Interviewer: The target is a putative pterin-4-alpha-carbinolamine dehydratase from Rhodobacterales.

Target sequence: MSDILSDEARHLLLEPLLKNGWALAEGRDALVKTYKFDSFVDAFGWMTRVAMWAEKWDHHPAWRNVYKTVEVELWSHDLGGLCAQDAKLARKMDSLICQSC

Starting minibinder: DKKEDKKLVKKLKKIIKKYKKIKAYGDEEEDLFFEFIEVMERVIHLPEVSKKILDLLAKFMKIAAKRGDAEFFEPVSVYYIALLKKYIKSKANQ

Folding the sequences together gives this model.
Amino acid sequence: MSDILSDEARHLLLEPLLKNGWALAEGRDALVKTYKFDSFVDAFGWMTRVAMWAEKWDHHPAWRNVYKTVEVELWSHDLGGLCAQDAKLARKMDSLICQSC
Amino acid sequence: DKKEDKKLVKKLKKIIKKYKKIKAYGDEEEDLFFEFIEVMERVIHLPEVSKKILDLLAKFMKIAAKRGDAEFFEPVSVYYIALLKKYIKSKANQ
């Protein structure tokens, strides 16, 4: 079982994410980001690629897709906050945006 | 506790061995980076830090520095400093 991120892990993992369009949810220990795509198919395709990694890691996002937009929220329900797996998935989500653009 | 410390020492040794074999950054290094973070997040919550963990981190820092690998040197050094402070404080109280 993972732990709530220490100050050290927050420095190492969260600071780069915050610089790359992620934000901390207001009043909650969660990461949020909104992705906008050129088409619904692009959004769904990206979600499908993310889903493959989420299933591999057994760590799934809370997310919402409306047309070309995907709103993502990451946190660990068992812990009530952020753990390393949340940051790992966030980094993968970003990396899959530029894959073969 | 001592059983958890021994388990985490084993994991850290395995991580260092894997690191030595990887020559280029890619998915393997990213997986190893997060494996390292997860082990350190468990170590940092232990009531006491063993000297063996500190010695392994110092070794890991030397290996990363020799390779010019800032991506691994920084996280290893951040945890080394935090755990060293904890270790020194623990010994001062004894």

Designer: All structures and effects on binding here are a prediction model's estimates, presumably reasonable but not measured.

Interviewer: What happens with the binder replacements H45R and E71R?

Designer: This variant is a better predicted binder and becomes the template for further replacements. In helix 2, H45 only grazes target D3 and I4, whereas the longer arginine lies against D3 and hydrogen-bonds to the I4 backbone. Binder I44 loses its packing with target E8. Position 71, in helix 4, has no stable contact either way, so R45 is the likelier contributor, though it is not isolated.

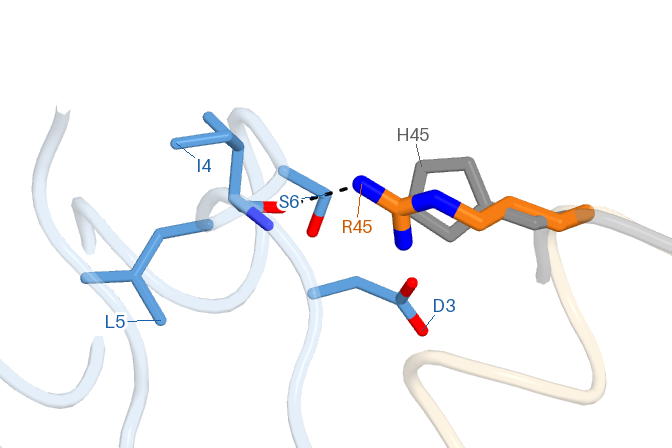
H45R near target D3, I4 and S6, with the old side chain gray, the new one orange and target residues blue. Throughout, dashed lines are the polar contacts of just the one model drawn; a bond that most other predictions lack is treated as absent in the text.

Interviewer: How about E30A and E38R, in helix 2?

Designer: That pair is far inferior by the score. Alanine gives up the salt bridge to target R91, and binder F33 stops packing against that arginine. R38 finds no stable partner where E38 skims target S2, A84 and Q85. Losing an acid beside a basic patch is a plausible cost.

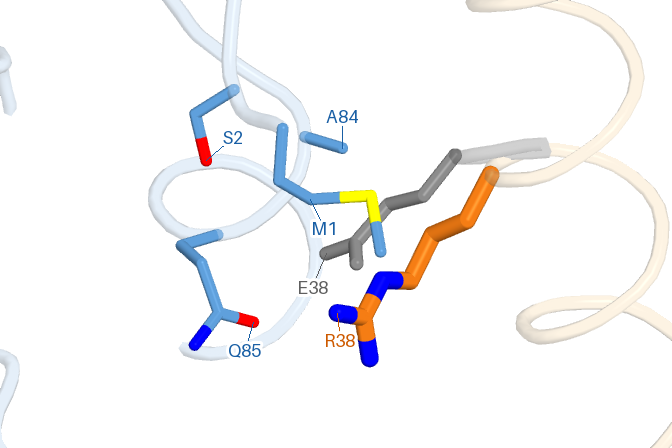
E38R with target M1, S2, A84 and Q85.

Interviewer: And E38I with E41D?

Designer: The variant is superior by the score, and both replacements enter the template. Isoleucine rests against target A84, a nonpolar partner that probably suits it better than glutamate. D41 keeps both hydrogen bonds to target S6, including the backbone one, and adds packing there. Binder R45 loses its packing with target D3.

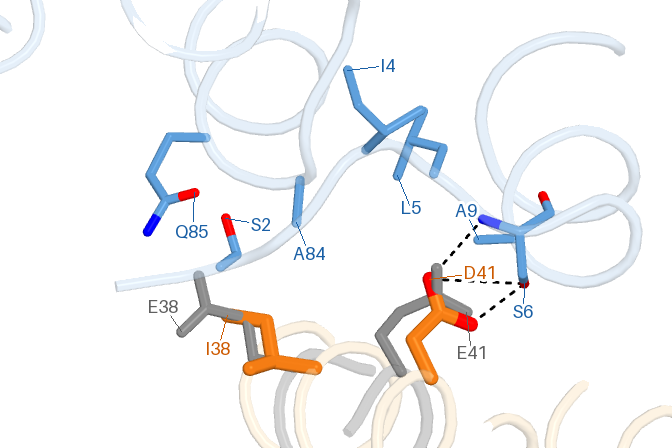
E41D and E38I with target S6, A9, A84 and Q85.

Interviewer: What do F34W and D41P do?

Designer: They give a much poorer predicted binder, with no reliable placement on the target. In the template, F34 nestles among target L13, A84, A87, K88 and R91. Tryptophan may be too bulky there, while proline cannot reproduce the D41 hydrogen bonds to target S6 and may distort helix 2.

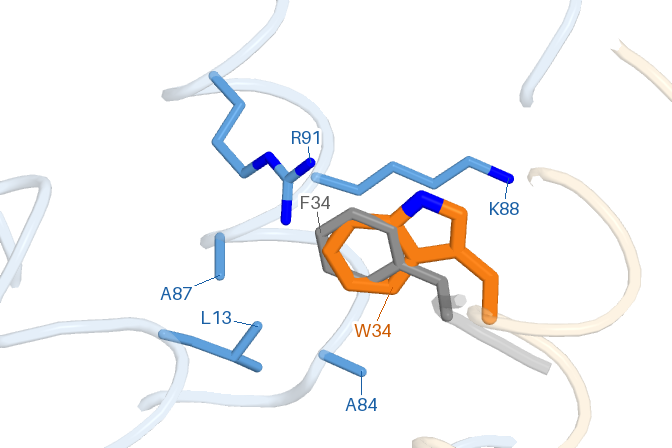
F34W with target L13, A84, A87, K88 and R91.

Interviewer: What about F34V and R45V?

Designer: By the score, this is far inferior. Of the phenylalanine's target partners, the small V34 reaches only K88. V45 loses the template's salt bridge to target D3 and hydrogen bond to the I4 backbone. New packing between binder I37 and target A9 apparently cannot compensate.

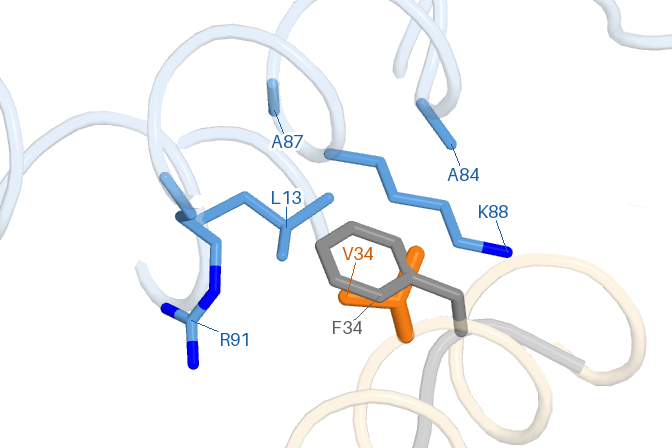
F34V with target L13, A84, A87, K88 and R91.

Interviewer: Suppose R45E is paired with A82R?

Designer: The result is a poorer predicted binder. In helix 4, R82 keeps the packing against target E8 and adds a salt bridge, and binder I37 gains target A9. But E45 loses its hold on target D3 and I4, placing an acid near an acid, which probably outweighs those gains.

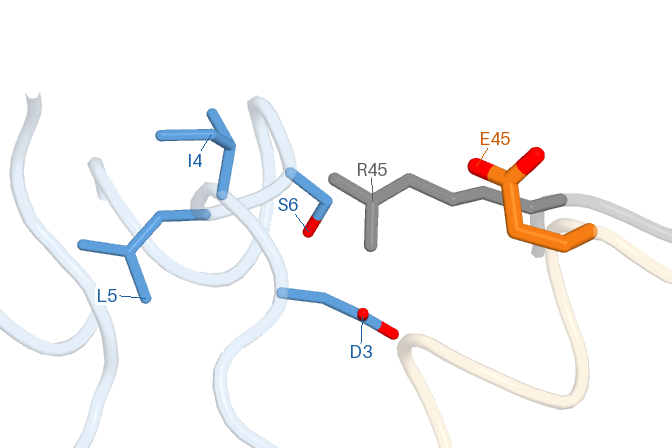
R45E with target D3, I4, L5 and S6.

Interviewer: How do I37A and R42Q fare, in helix 2?

Designer: They are far inferior by the score, and the complex has no trustworthy arrangement. The old contacts hardly explain this: I37 only brushes target A9, L12 and L13, as R42 does target D3. Nonpolar bulk or positive charge may matter more here than those light contacts suggest.

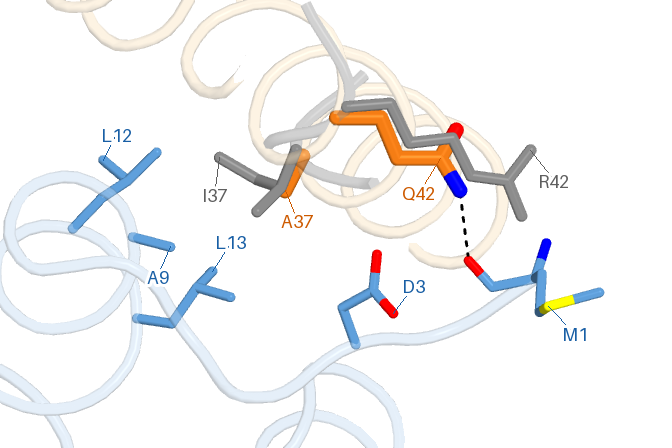
I37A and R42Q with target D3, A9, L12 and L13.

Interviewer: And V78L with Y79E, in helix 4?

Designer: This is a much poorer predicted binder, whose position on the target is uncertain. In the template, both residues lie against target E8 and L12, and V78 also meets target H11. Glutamate removes an aromatic surface and may repel E8, while leucine may fit less well than valine.

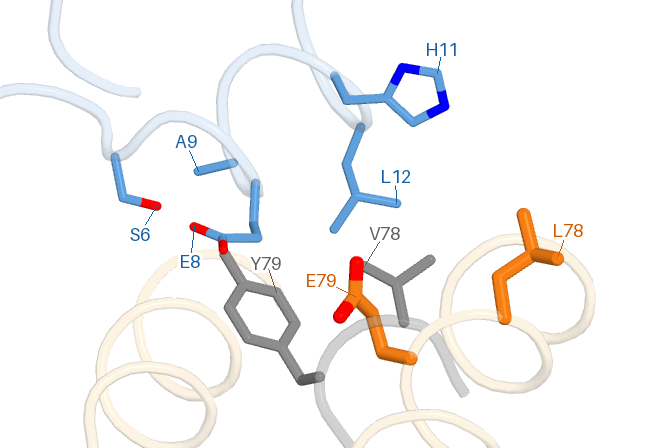
Y79E and V78L with target E8, H11 and L12.

Interviewer: What comes of D31E and F34A?

Designer: The variant is far inferior by the score. D31 forms a salt bridge with target K88, whereas E31 here merely skims target W53, K56 and W57. A34 retains only target K88 from the ring's broad set of contacts. Either loss could be responsible.

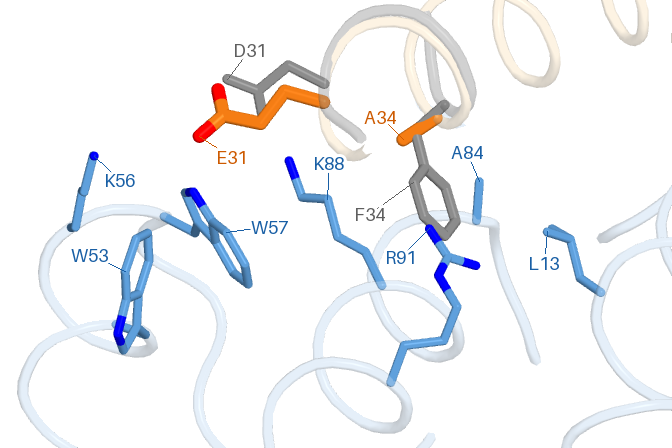
F34A and D31E with target L13, W53, W57, K88 and R91.

Interviewer: What about Y25W, in a loop, and D27W, in helix 2?

Designer: Together they make a poorer predicted binder. Neither tryptophan settles against the target. The faint contact of Y25 with target R91 disappears, as does the D27 salt bridge to target K92, so a charge pair seems to be traded for unused bulk.

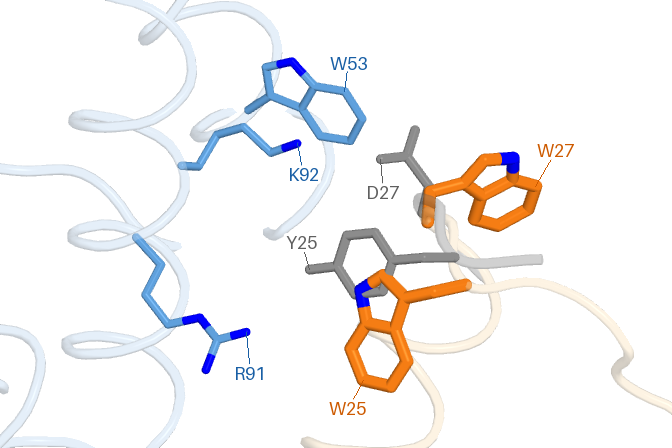
D27W and Y25W with target W53, R91 and K92.

Interviewer: And F33Y with I37M?

Designer: That variant is inferior by the score. Methionine turns light contacts with target A9, L12 and L13 into packing, and binder Y79 gains a hydrogen bond to target S6. Y33 keeps target L13 but loses R91. With several gains against that loss, the contacts do not readily explain the outcome.

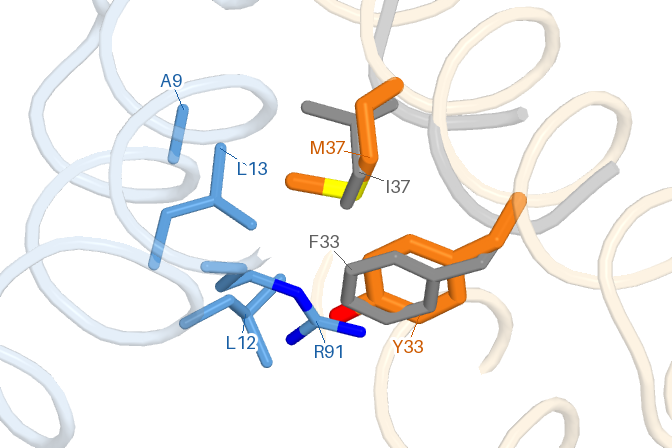
I37M and F33Y with target A9, L12, L13 and R91.

Interviewer: How do P75A and K89E compare, both in helix 4?

Designer: They yield a better predicted binder, which becomes the template. Alanine lies against target L12 just as proline does, and position 89 has no stable target contact before or after. A more regular helix without proline is one possible reason. Elsewhere, binder D27 gains packing with target W53, and binder E74 a hydrogen bond to target H11. The improvement comes even though binder F33 loses target L13 and R91, and binder R71 approaches the similarly charged R91.

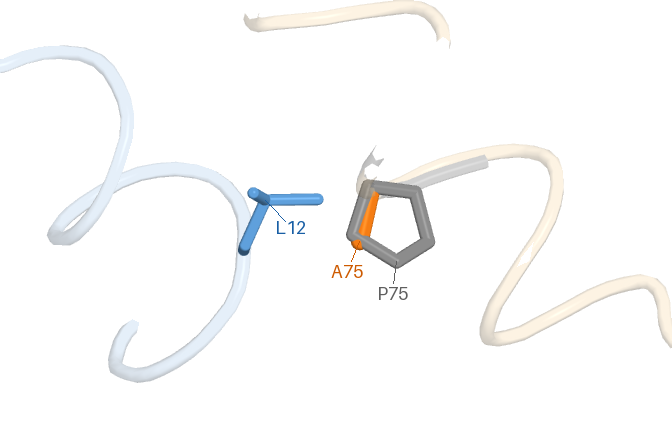
P75A with target L12.

Interviewer: What follows from F34Y and I44V?

Designer: The variant is about level by the score, so the template stays. Tyrosine keeps target L13, A84 and K88, though not A87 or R91, suggesting that a similar ring does much the same job. Either residue at 44 only grazes target S6 and E8. Binder V78 gains target H11, while binder D27, I37 and E74 each lose a contact.

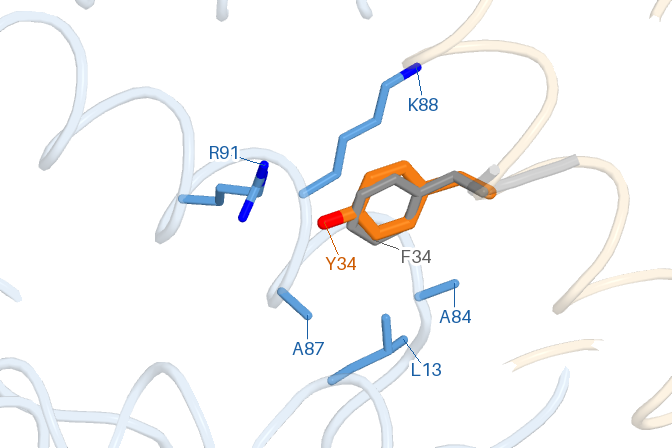
F34Y with target L13, A84, A87, K88 and R91.

Interviewer: What if D31E comes with R71K?

Designer: This is a poorer predicted binder. Here E31 keeps the salt bridge to target K88 and adds packing and a hydrogen bond with target W57. K71 still puts a positive charge near target R91. Binder F33 regains target L13, and binder D27 loses target W53. These contacts offer no clear cause.

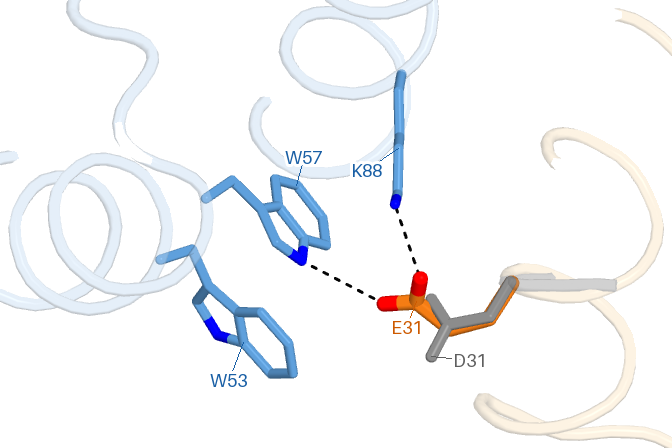
D31E with target W53, W57 and K88.

Interviewer: And E30Q with Y79F?

Designer: By the score, the pair is far inferior. Glutamine packs and hydrogen-bonds with target R91 but cannot form the salt bridge. F79 keeps target E8 and L12 and, like binder I37, gains target A9. Binder D27 and F34 lose target W53 and A84, respectively. The missing charge is a likely cause, consistent with E30A, though the tyrosine hydroxyl may also matter.

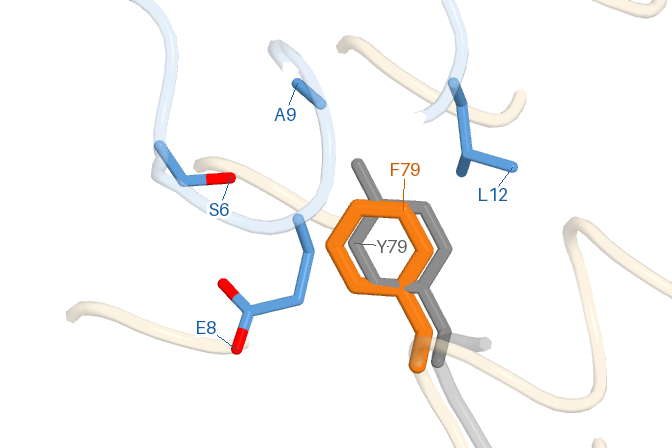
Y79F with target S6, E8, A9 and L12.

Interviewer: What do D31Q and A75V give?

Designer: A much poorer predicted binder. Neutral Q31 scarcely reaches target K88, losing that salt bridge. V75 still meets target L12, but valine generally suits helices less than alanine. Binder D27 also loses target W53 and K92, and binder I37 loses L12, although binder F33 regains target L13. Weaker charge pairing probably contributes.

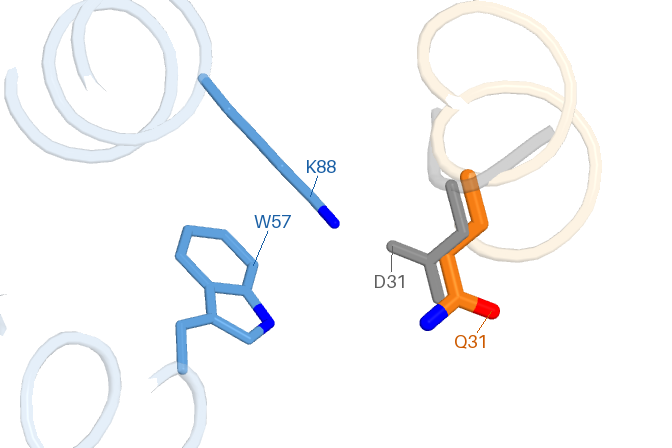
D31Q with target W57 and K88.

Interviewer: Which design is best overall?

Designer: The template carrying E38I, E41D, H45R, E71R, P75A and K89E. It is a far better predicted binder than the start, with a confidently modelled interface.

Final sequence: DKKEDKKLVKKLKKIIKKYKKIKAYGDEEEDLFFEFIIVMDRVIRLPEVSKKILDLLAKFMKIAAKRGDARFFEAVSVYYIALLKKYIESKANQ

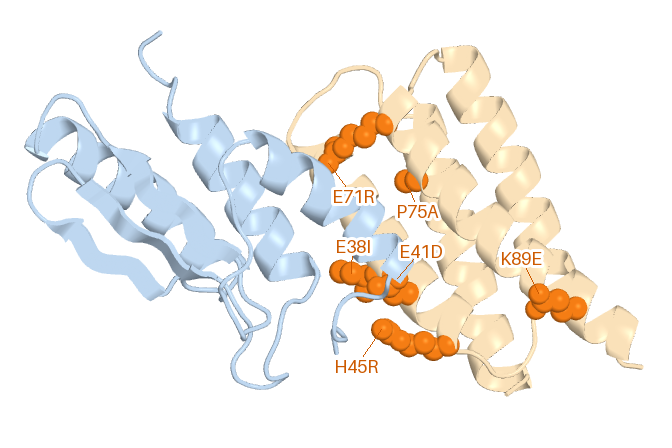
The final complex, with the target pale blue, the binder pale orange and side chains that differ from the start as orange spheres.

Interviewer: What does this target want from a binder?

Designer: Replacements come in pairs, so individual preferences are inferences. Along binder helix 2, the predictions favor the acids D27, E30 and D31 facing target K92, R91 and K88. They favor phenylalanine at 34, with tyrosine apparently tolerated, and isoleucines at 37 and 38 against target L12, L13 and A84. Further along, binder D41 hydrogen-bonds to target S6, while binder R42 and R45 reach the backbone of target M1 and I4, with R45 also pairing with target D3. On helix 4, they favor A75, V78 and Y79 around target L12, the last two also covering target E8.

The predictions argue against neutralizing those acids or lengthening D31, against small residues or tryptophan at 34, and against losing arginine at 45. Proline within the contacting helices and an acid at 79 also look unfavorable, and extra contacts alone do not ensure a better predicted binder.